User: This site on bacterial L-rhamnose 1-epimerase mixes oily side chains with charged ones, so a nanobody has to displace water without leaving polar groups unpartnered.

The target is: MKRFGSVVRLRPEKEAEYRQLHAEVWPQVLDRITRSNIRNFTIFLRDGLLFSYLEYVGSDYDADMEAIAQDPHTREWWALTDLCQERMATSPDSQWAPMEQVFHHD

The starting nanobody is: QLQLVESGGGLVQPGGSLRLSCEASGFTFEINVMGWYRQAPGKQRELVAFILSGGTASYADSVKGRFTISRDNAKNTVYLQMNSLRPEDTAIYYCAKKTLGQPLFGQGSDDYWGKGTPVTVSS

Co-folded model of the target and the binder:
């Protein structure tokens, strides 16, 4: 199992839209997440920052990530959510900025 | 190998129009999301528009109704038609092979950028 954290800024004028989108995430997007062996995918919001956490429980990470990247429903979903977000200034080349894990206790 | 070459920038008066072009090479253009970003002096690079492989376009609110993104897969080229230009549209415009918003799948997921083409809107 691998644990991943990431952060991106939420545009304040898009908060209501972002919350509405995540109140009813498309079933096809949720299905793709599950089929790619992702568990406990959680997004937290504080002070204009979105923090994501997820766990990967699969055996072929590259194949599972490629399946997500190529999924048409997921790509359409991301087209909507990307418009609500503002990239971190320290990570301008990626939509979500990866975070270093500094502690874990089972 | 992977190259994005922007053109069509320049000086234009407010209310004017420009059409930016970006020729792509070194990757399978037609299956990738292409986009335009801009960066004004002293500001962070911001998204302007992007277009999915199937042709669905998305726009930042600040440019909706004024800008149109399109693509020609036969020419490996993406375009940005900019109408009703305003002084606040002044920036360097970058073409990008855009990676859509994966929260953590990170490796190999970064955008690739062109060198940019400057656009100045001034009276």
């Amino acid at each position: 199992m691998k644990r991943f954290g990431s952060v991106v800024r939420l545009r304040p004028e898009k908060e209501a839209e972002y919350r509405q989108l995540h109140a009813e995430v498309w079933p096809q997007v949720l299905d793709r997440i599950t089929r790619s062996n992702i568990r406990n995918f959680t997004i937290f919001l504080r002070d204009g920052l979105l923090f994501s956490y997820l766990e990967y429980v699969g055996s072929d990470y590259d194949a599972d990530m490629e399946a997500i990247a190529q999924d048409p429903h997921t790509r359409e979903w991301w087209a909507l959510t990307d418009l609500c977000q503002e990239r971190m200034a320290t990570s301008p080349d990626s939509q979500w900025a990866p975070m270093e894990q500094v502690f874990h206790h089972d | 190998q992977l190259q994005l070459v922007e053109s069509g920038g320049g000086l234009v008066q407010p209310g004017g129009s420009l059409r930016l072009s970006c020729e792509a090479s070194g990757f399978t253009f037609e299956i990738n999301v292409m986009g335009w970003y801009r960066q004004a002096p002293g500001k962070q690079r911001e998204l302007v528009a992007f277009i999915l492989s199937g042709g669905t376009a998305s726009y930042a609110d600040s440019v909706k109704g004024r800008f149109t993104i399109s693509r020609d897969n036969a020419k490996n080229t993406v375009y940005l038609q900019m109408n009703s230009l305003r002084p606040e549209d002044t920036a360097i415009y970058y073409c990008a092979k855009k990676t859509l918003g994966q929260p953590l799948f990170g490796q190999g997921s970064d955008d690739y950028w062109g060198k940019g083409t400057p656009v100045t809107v001034s009276s």

Expert: All structures and outcomes here are a model's predictions, unverified by measurement. Numbering is sequential along each chain, with no antibody scheme. Mutations are always in the nanobody, and their contact partners are the target's.

User: Is p.Gly101Tyr + p.Gln102Leu, in CDR3, expected to keep, gain or lose binding?

Expert: The start has no reliable placement on the target, so the old contacts are unknown. The variant is likely to lose binding. It has no settled placement either, so contacts cannot say why.

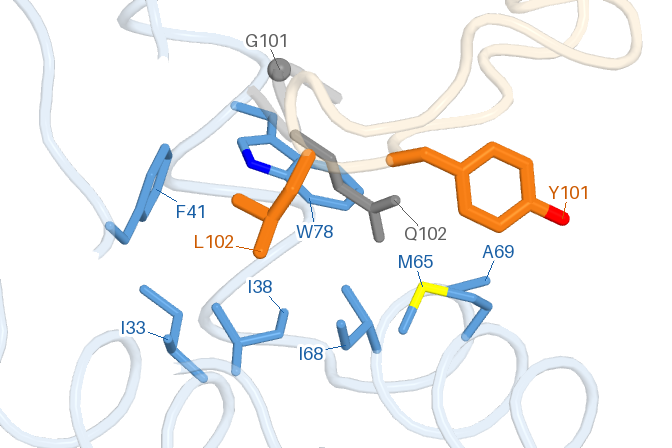
p.Gly101Tyr + p.Gln102Leu near target Phe41 and Trp78, the old binder overlaid on the new pose, with old side chains gray, new ones orange and target residues blue. Dashes in these pictures mark polar contacts in a single prediction; a bond that most other predictions lack is treated as absent in the text.

User: What is the net effect of p.Ser58Asp, in CDR2?

Expert: A predicted net loss in binding. The added negative charge has no identifiable partner, as the pose stays uncertain.

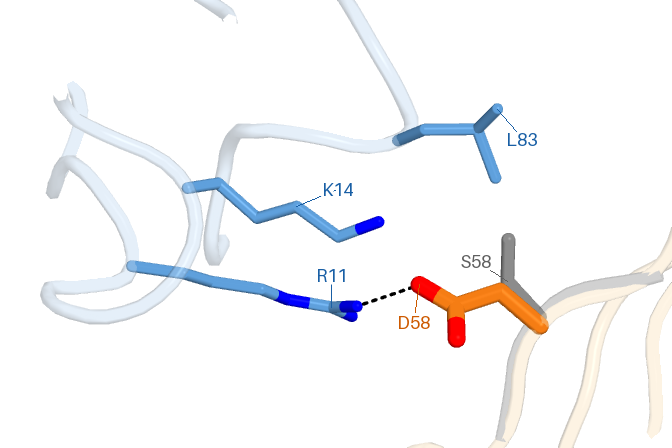
p.Ser58Asp near target Arg11, Lys14 and Leu83, the old binder overlaid.

User: Is p.Leu100Thr, in CDR3, affinity-enhancing or affinity-reducing?

Expert: Expected to be reducing. Threonine offers less oily surface, but no dependable pose confirms that explanation.

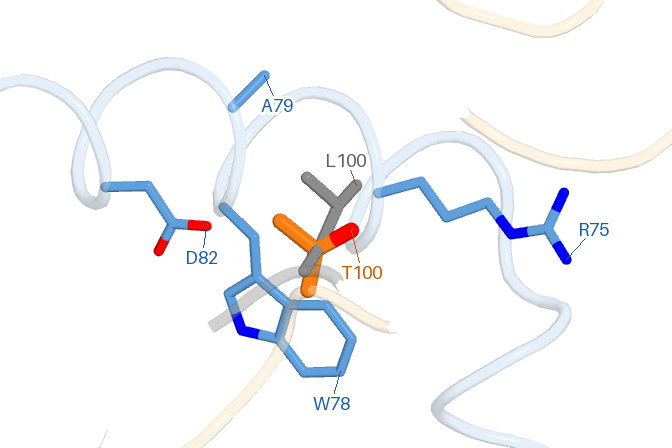
p.Leu100Thr near target Arg75 and Trp78.

User: Does p.Leu100Tyr undermine the best design so far?

Expert: Yes, predicted binding falls, again without a settled pose. Neither replacement matches leucine, and the start remains the reference.

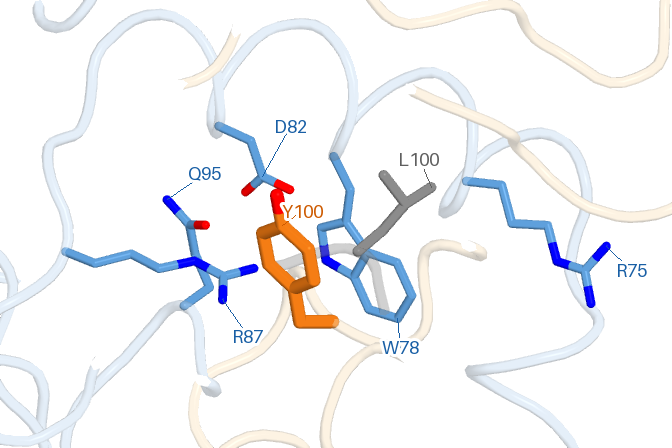
p.Leu100Tyr near target Trp78 and Asp82.

User: Is binding preserved with p.Phe105Trp, also in CDR3?

Expert: Phe105's contacts are unknown. Predicted binding is preserved and improved, so the mutation is kept. A credible pose appears, with tryptophan against target Phe4 and Tyr61 and a backbone hydrogen bond to Tyr61. The larger ring may help seat the loop.

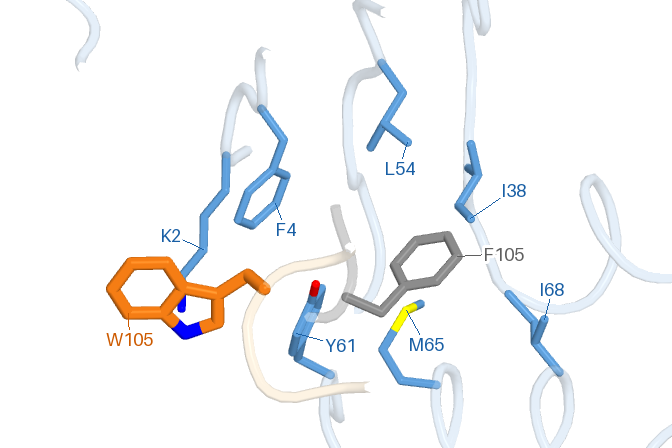
p.Phe105Trp near target Phe4 and Tyr61.

User: Is binding impaired by p.Gln107Pro?

Expert: This CDR3 glutamine has no consistent partner. Predicted binding is severely impaired, and the pose becomes uncertain. Proline may restrict this version of the loop unfavorably.

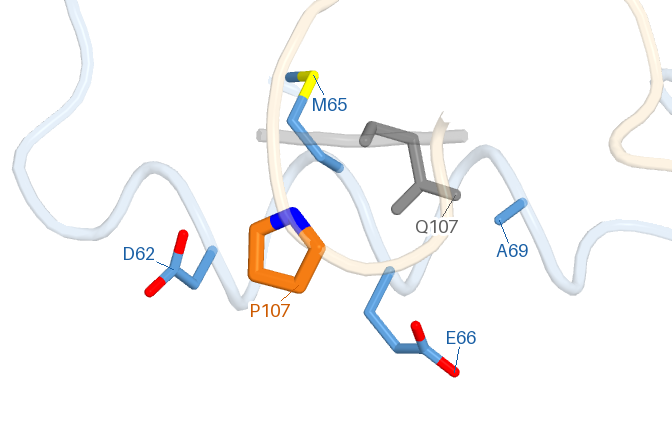
p.Gln107Pro overlaid on the earlier pose, near target Asp62 and Met65.

User: Should p.Ser58Tyr keep, gain or lose binding?

Expert: Ser58 only grazes target Ala79 and Leu83. A large gain is likely, and tyrosine is carried forward. It rests on Ala79, Leu80 and Leu83, probably covering an oily helix face that suits neither small serine nor charged aspartate.

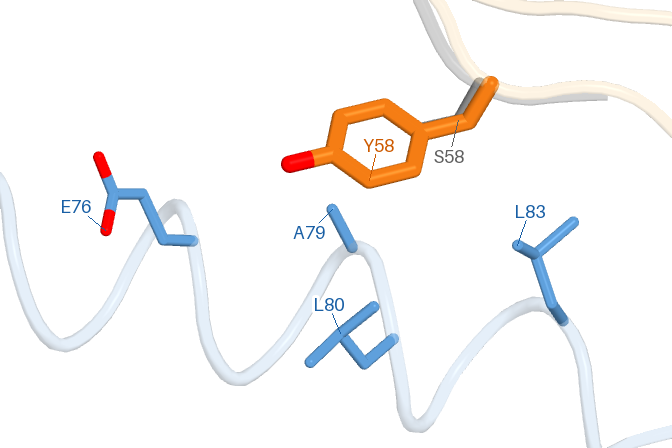
p.Ser58Tyr near target Ala79, Leu80 and Leu83.

User: What is the net effect of p.Leu104Ala + p.Trp105Pro?

Expert: Leu104 contacts target Leu54 and Met65, while Trp105 now meets Phe4, Leu54 and Pro98 and bonds through its backbone to Tyr61. A net gain in binding is predicted, and both mutations stay. Ala104 retains Leu54, Pro105 retains Phe4 and the Tyr61 bond, and nanobody Pro103 gains a backbone hydrogen bond to target Ser6. A slimmer, stiffer loop may sit better, though neither mutation can be credited alone.

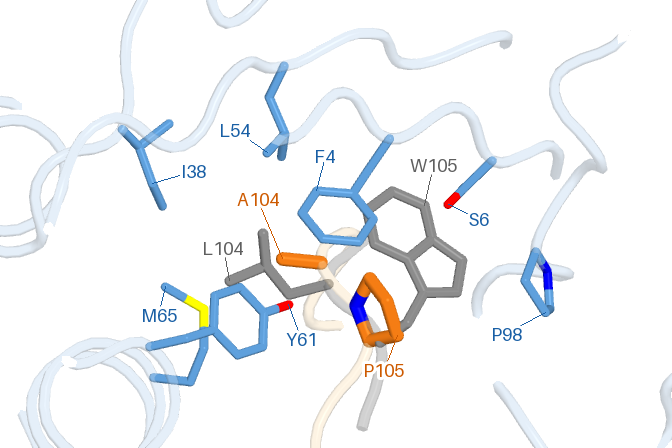
p.Leu104Ala + p.Trp105Pro near target Phe4, Ser6, Leu54 and Tyr61.

User: Does p.Ile31Ser, in CDR1, enhance or reduce affinity?

Expert: Ile31 makes a backbone hydrogen bond to target Arg75. The mutation is expected to do neither, so isoleucine stays. Serine merely brushes Arg75, suggesting that the bond contributes little.

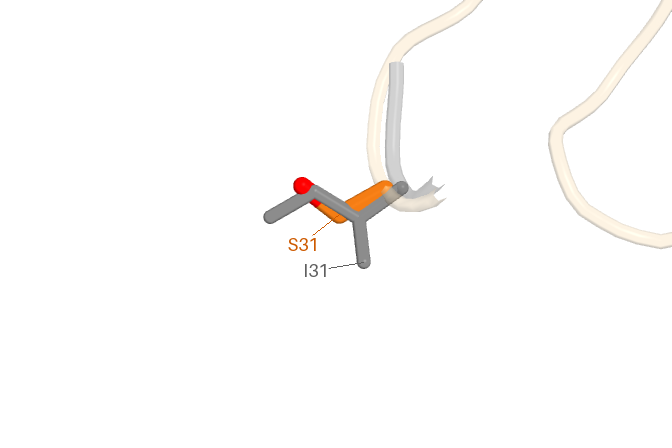
p.Ile31Ser, with no target residue close enough to draw.

User: Does p.Ser53Asn + p.Gly101Ala undermine the best design so far?

Expert: CDR2's Ser53 skims target Arg75, and Gly101's backbone hydrogen-bonds to Trp78, Asp82 and Trp96. Yes, the pair undermines predicted binding. Asn53 bonds to Arg75, but Ala101 loses all three bonds. Even a methyl group may crowd that position, although this step does not isolate it.

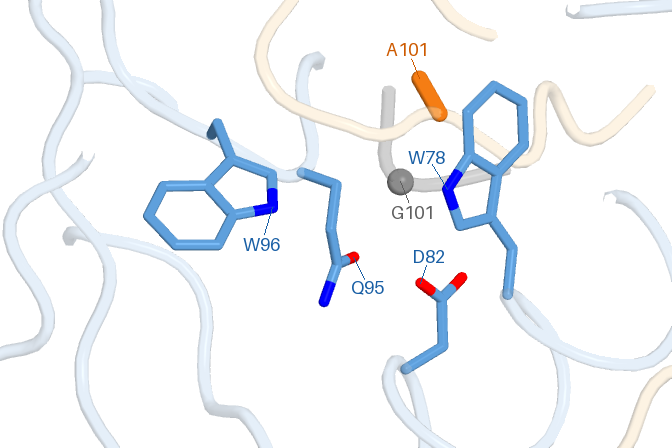
p.Gly101Ala near target Trp78, Asp82 and Trp96.

User: Is binding preserved with p.Phe50Leu + p.Leu52Ile, in CDR2?

Expert: Phe50 lies against target Ala79 and Leu83, and Leu52 just reaches Glu76. No, predicted binding is greatly reduced, with no reliable pose left. Losing the ring's cover of the helix is one possible cause.

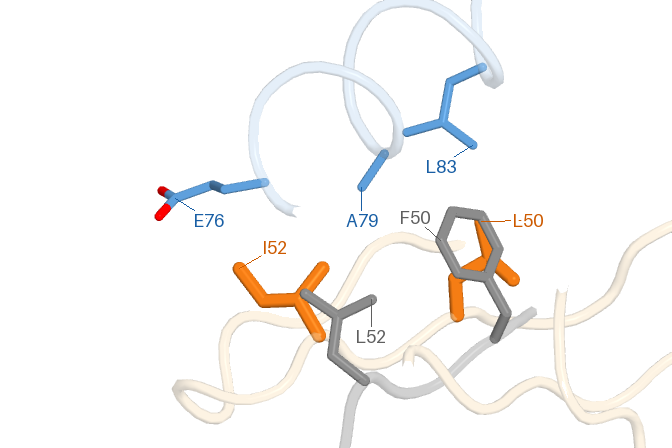
p.Phe50Leu + p.Leu52Ile near target Glu76, Ala79 and Leu83.

User: Is binding impaired by p.Phe50Val + p.Lys98Arg?

Expert: Phe50 covers that same patch, while CDR3's Lys98 forms a salt bridge with target Asp82, near the like charge of Arg87. Yes, modelled binding is badly impaired, and the placement becomes doubtful. Valine may cover too little, or arginine may fit poorly despite keeping the charge.

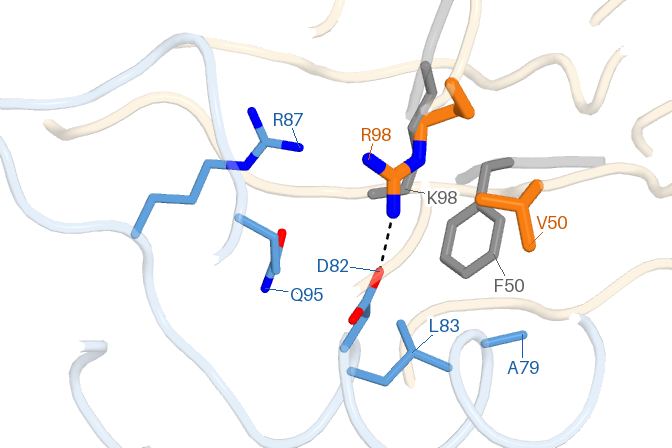
p.Phe50Val + p.Lys98Arg near target Asp82, Leu83 and Arg87.

User: Would p.Val33Tyr + p.Asp111Pro keep, gain or lose binding?

Expert: CDR1's Val33 grazes target Arg75. CDR3's Asp111 pairs with Arg87's charge and bonds backbone to backbone with Asp93. A large loss is likely, and no trustworthy pose remains. Tyrosine may be too bulky, or proline, lacking a backbone NH, may disrupt the pairing.

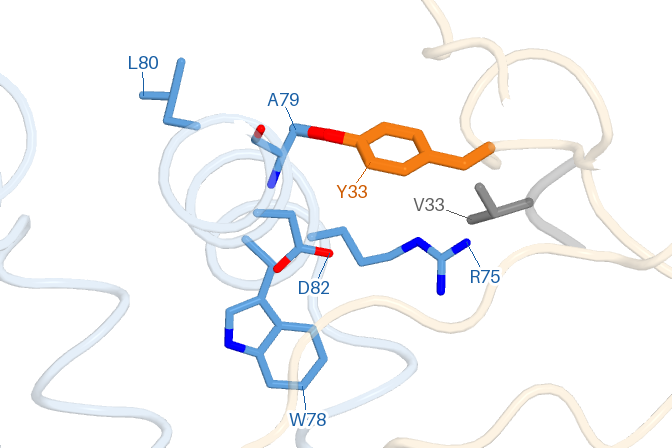
p.Val33Tyr near target Arg75, Trp78 and Ala79.

User: What is the net effect of p.Phe50Met + p.Pro103Phe?

Expert: Phe50 meets target Ala79 and Leu83, while Pro103 nestles against Phe41 and Trp96 and bonds to Ser6. The prediction is a large net loss in binding. Met50 keeps both partners, and Phe103 adds Ile38, Leu54, Ile68 and Trp78. Other contacts appear too, but nanobody Gly101 loses its Trp96 bond, Gln102 its packing with Trp78, and Ala104 its packing with Leu54. The ring may displace its neighbors.

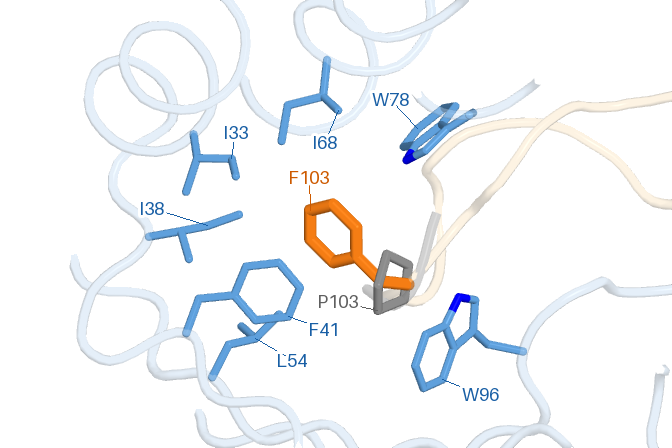
p.Pro103Phe near target Phe41, Leu54, Trp78 and Trp96.

User: Is p.Gln107Pro + p.Asp110Arg affinity-enhancing or affinity-reducing?

Expert: Gln107 now brushes target Asp62, and CDR3's Asp110 sits against Asp93, acid beside acid. The pair is expected to be enhancing and is kept. Arg110 forms a salt bridge with Asp93, and Pro107 rests on Asp62. Nanobody Ser53 also gains a hydrogen bond to Arg75, and Ala104 a contact with Phe4. Turning repulsion into attraction is a plausible reason. Proline's share is unclear, since it fares badly alone in an earlier loop.

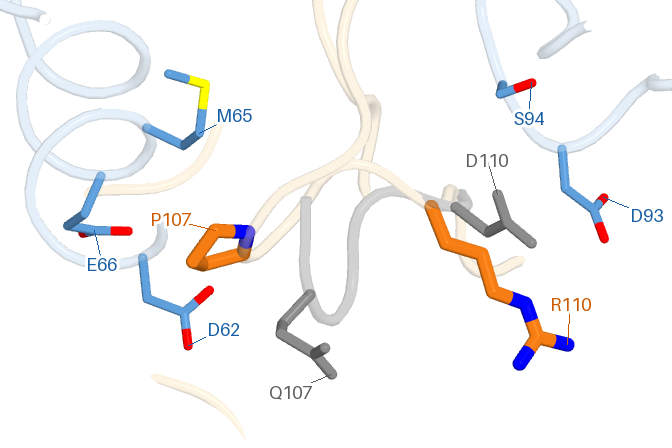
p.Gln107Pro + p.Asp110Arg near target Asp62 and Asp93.

User: Does p.Gln102Phe undermine the best design so far?

Expert: Gln102 leans on target Trp78. Yes, predicted binding drops sharply. Phenylalanine also reaches Ile38, Leu54, Met65 and Ile68, and nanobody Pro103 meets target Ser52. These added contacts do not explain the loss, though the bulk might strain the loop.

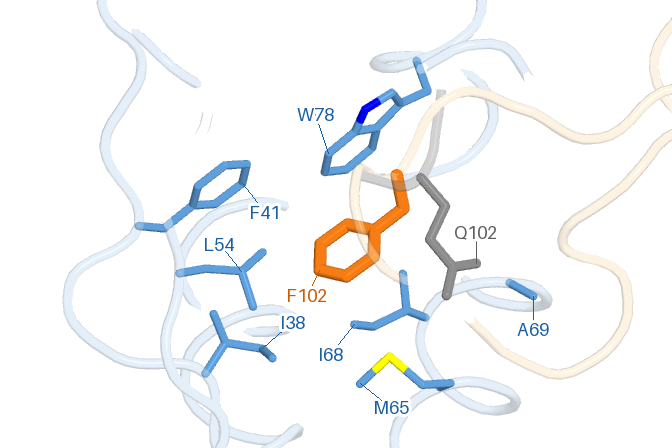
p.Gln102Phe near target Leu54, Met65, Ile68 and Trp78.

User: Is binding preserved with p.Asp111Met?

Expert: Asp111 has its salt bridge to target Arg87 and backbone bond to Asp93. Yes, predicted binding is essentially preserved, and aspartate stays. Methionine keeps the backbone bond and lies along Arg87, Asp93 and Gln95. Nanobody Tyr37 and Ser53 lose hydrogen bonds, but Trp113 gains contact with target Arg87 and Lys98 is no longer near that charge. These changes may offset the lost salt bridge.

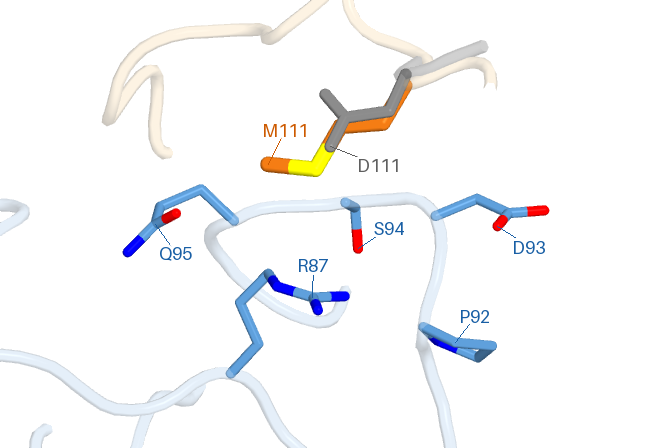
p.Asp111Met near target Arg87, Asp93 and Gln95.

User: Is binding impaired by p.Gly101Met?

Expert: Gly101's backbone bonds to target Trp78, Asp82 and Trp96. Yes, computed binding is heavily impaired. Those bonds vanish, as does nanobody Ser53's bond to Arg75, and methionine makes only glancing contacts. A side chain here probably blocks the backbone's close approach.

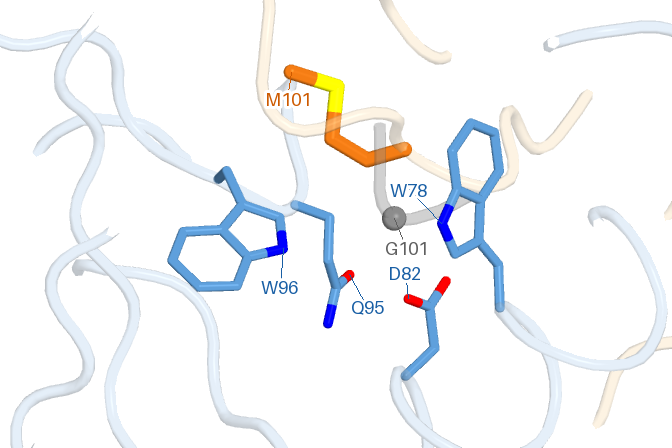
p.Gly101Met near target Trp78, Asp82 and Trp96.

User: Is p.Gly101Ser + p.Pro105Ile expected to keep, gain or lose binding?

Expert: Gly101 has those same bonds, while Pro105 contacts target Phe4 and bonds to Tyr61. A large loss is likely. Ser101 still hydrogen-bonds to Trp78, Asp82 and Trp96, but Ile105 trades Phe4 and Tyr61 for Met65. That lost anchor may matter, though either mutation could be responsible.

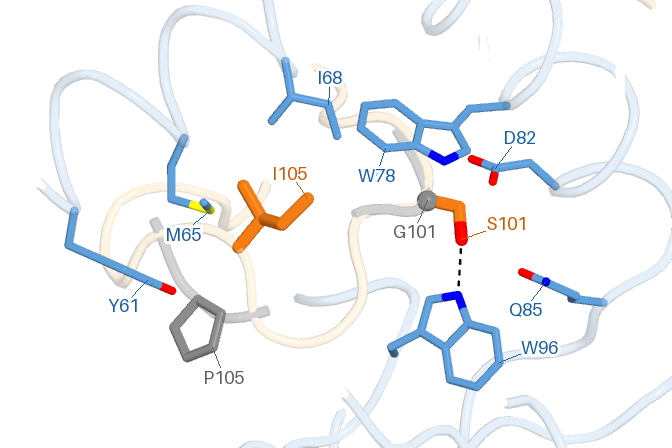
p.Gly101Ser + p.Pro105Ile near target Tyr61, Met65, Trp78 and Asp82.

User: Which design is best overall?

Expert: The one carrying p.Ser58Tyr + p.Leu104Ala + p.Phe105Pro + p.Gln107Pro + p.Asp110Arg. It is predicted to bind far better than the start, with a confidently modelled interface.

Its sequence is: QLQLVESGGGLVQPGGSLRLSCEASGFTFEINVMGWYRQAPGKQRELVAFILSGGTAYYADSVKGRFTISRDNAKNTVYLQMNSLRPEDTAIYYCAKKTLGQPAPGPGSRDYWGKGTPVTVSS

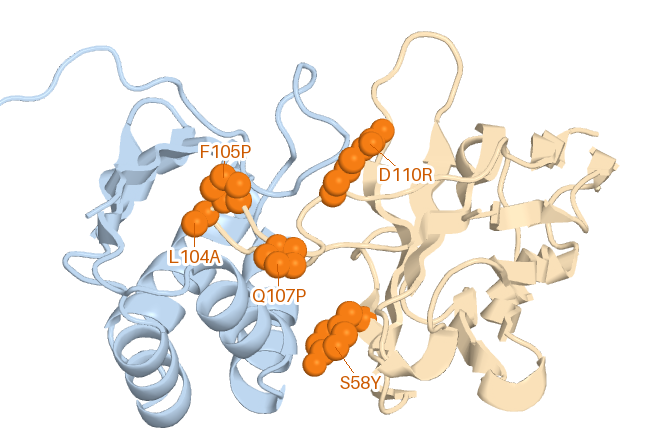
The whole final complex, target pale blue and nanobody pale orange, with side chains that differ from the start as orange spheres.

User: What does this target want from a binder?

Expert: The predictions favor a compact CDR3 that bonds through its backbone: Gly101 to target Trp78, Asp82 and Trp96, Pro103 to Ser6, and Pro105 to Tyr61. Around these, they favor leucine at nanobody position 100, glutamine at 102 and a small alanine at 104.

In CDR2, they favor aromatic rings at 50 and 58 over target Ala79 and Leu83, with cleaner evidence for 58. Positive side chains, Lys98 and Arg110, suit target Asp82 and Asp93, while nanobody position 111 tolerates losing its charge with its backbone bond intact.

They disfavor aspartate at 58, replacing Gly101, and large rings at 102 or, less certainly, 103. Extra oily contacts in that loop do not by themselves improve predicted binding.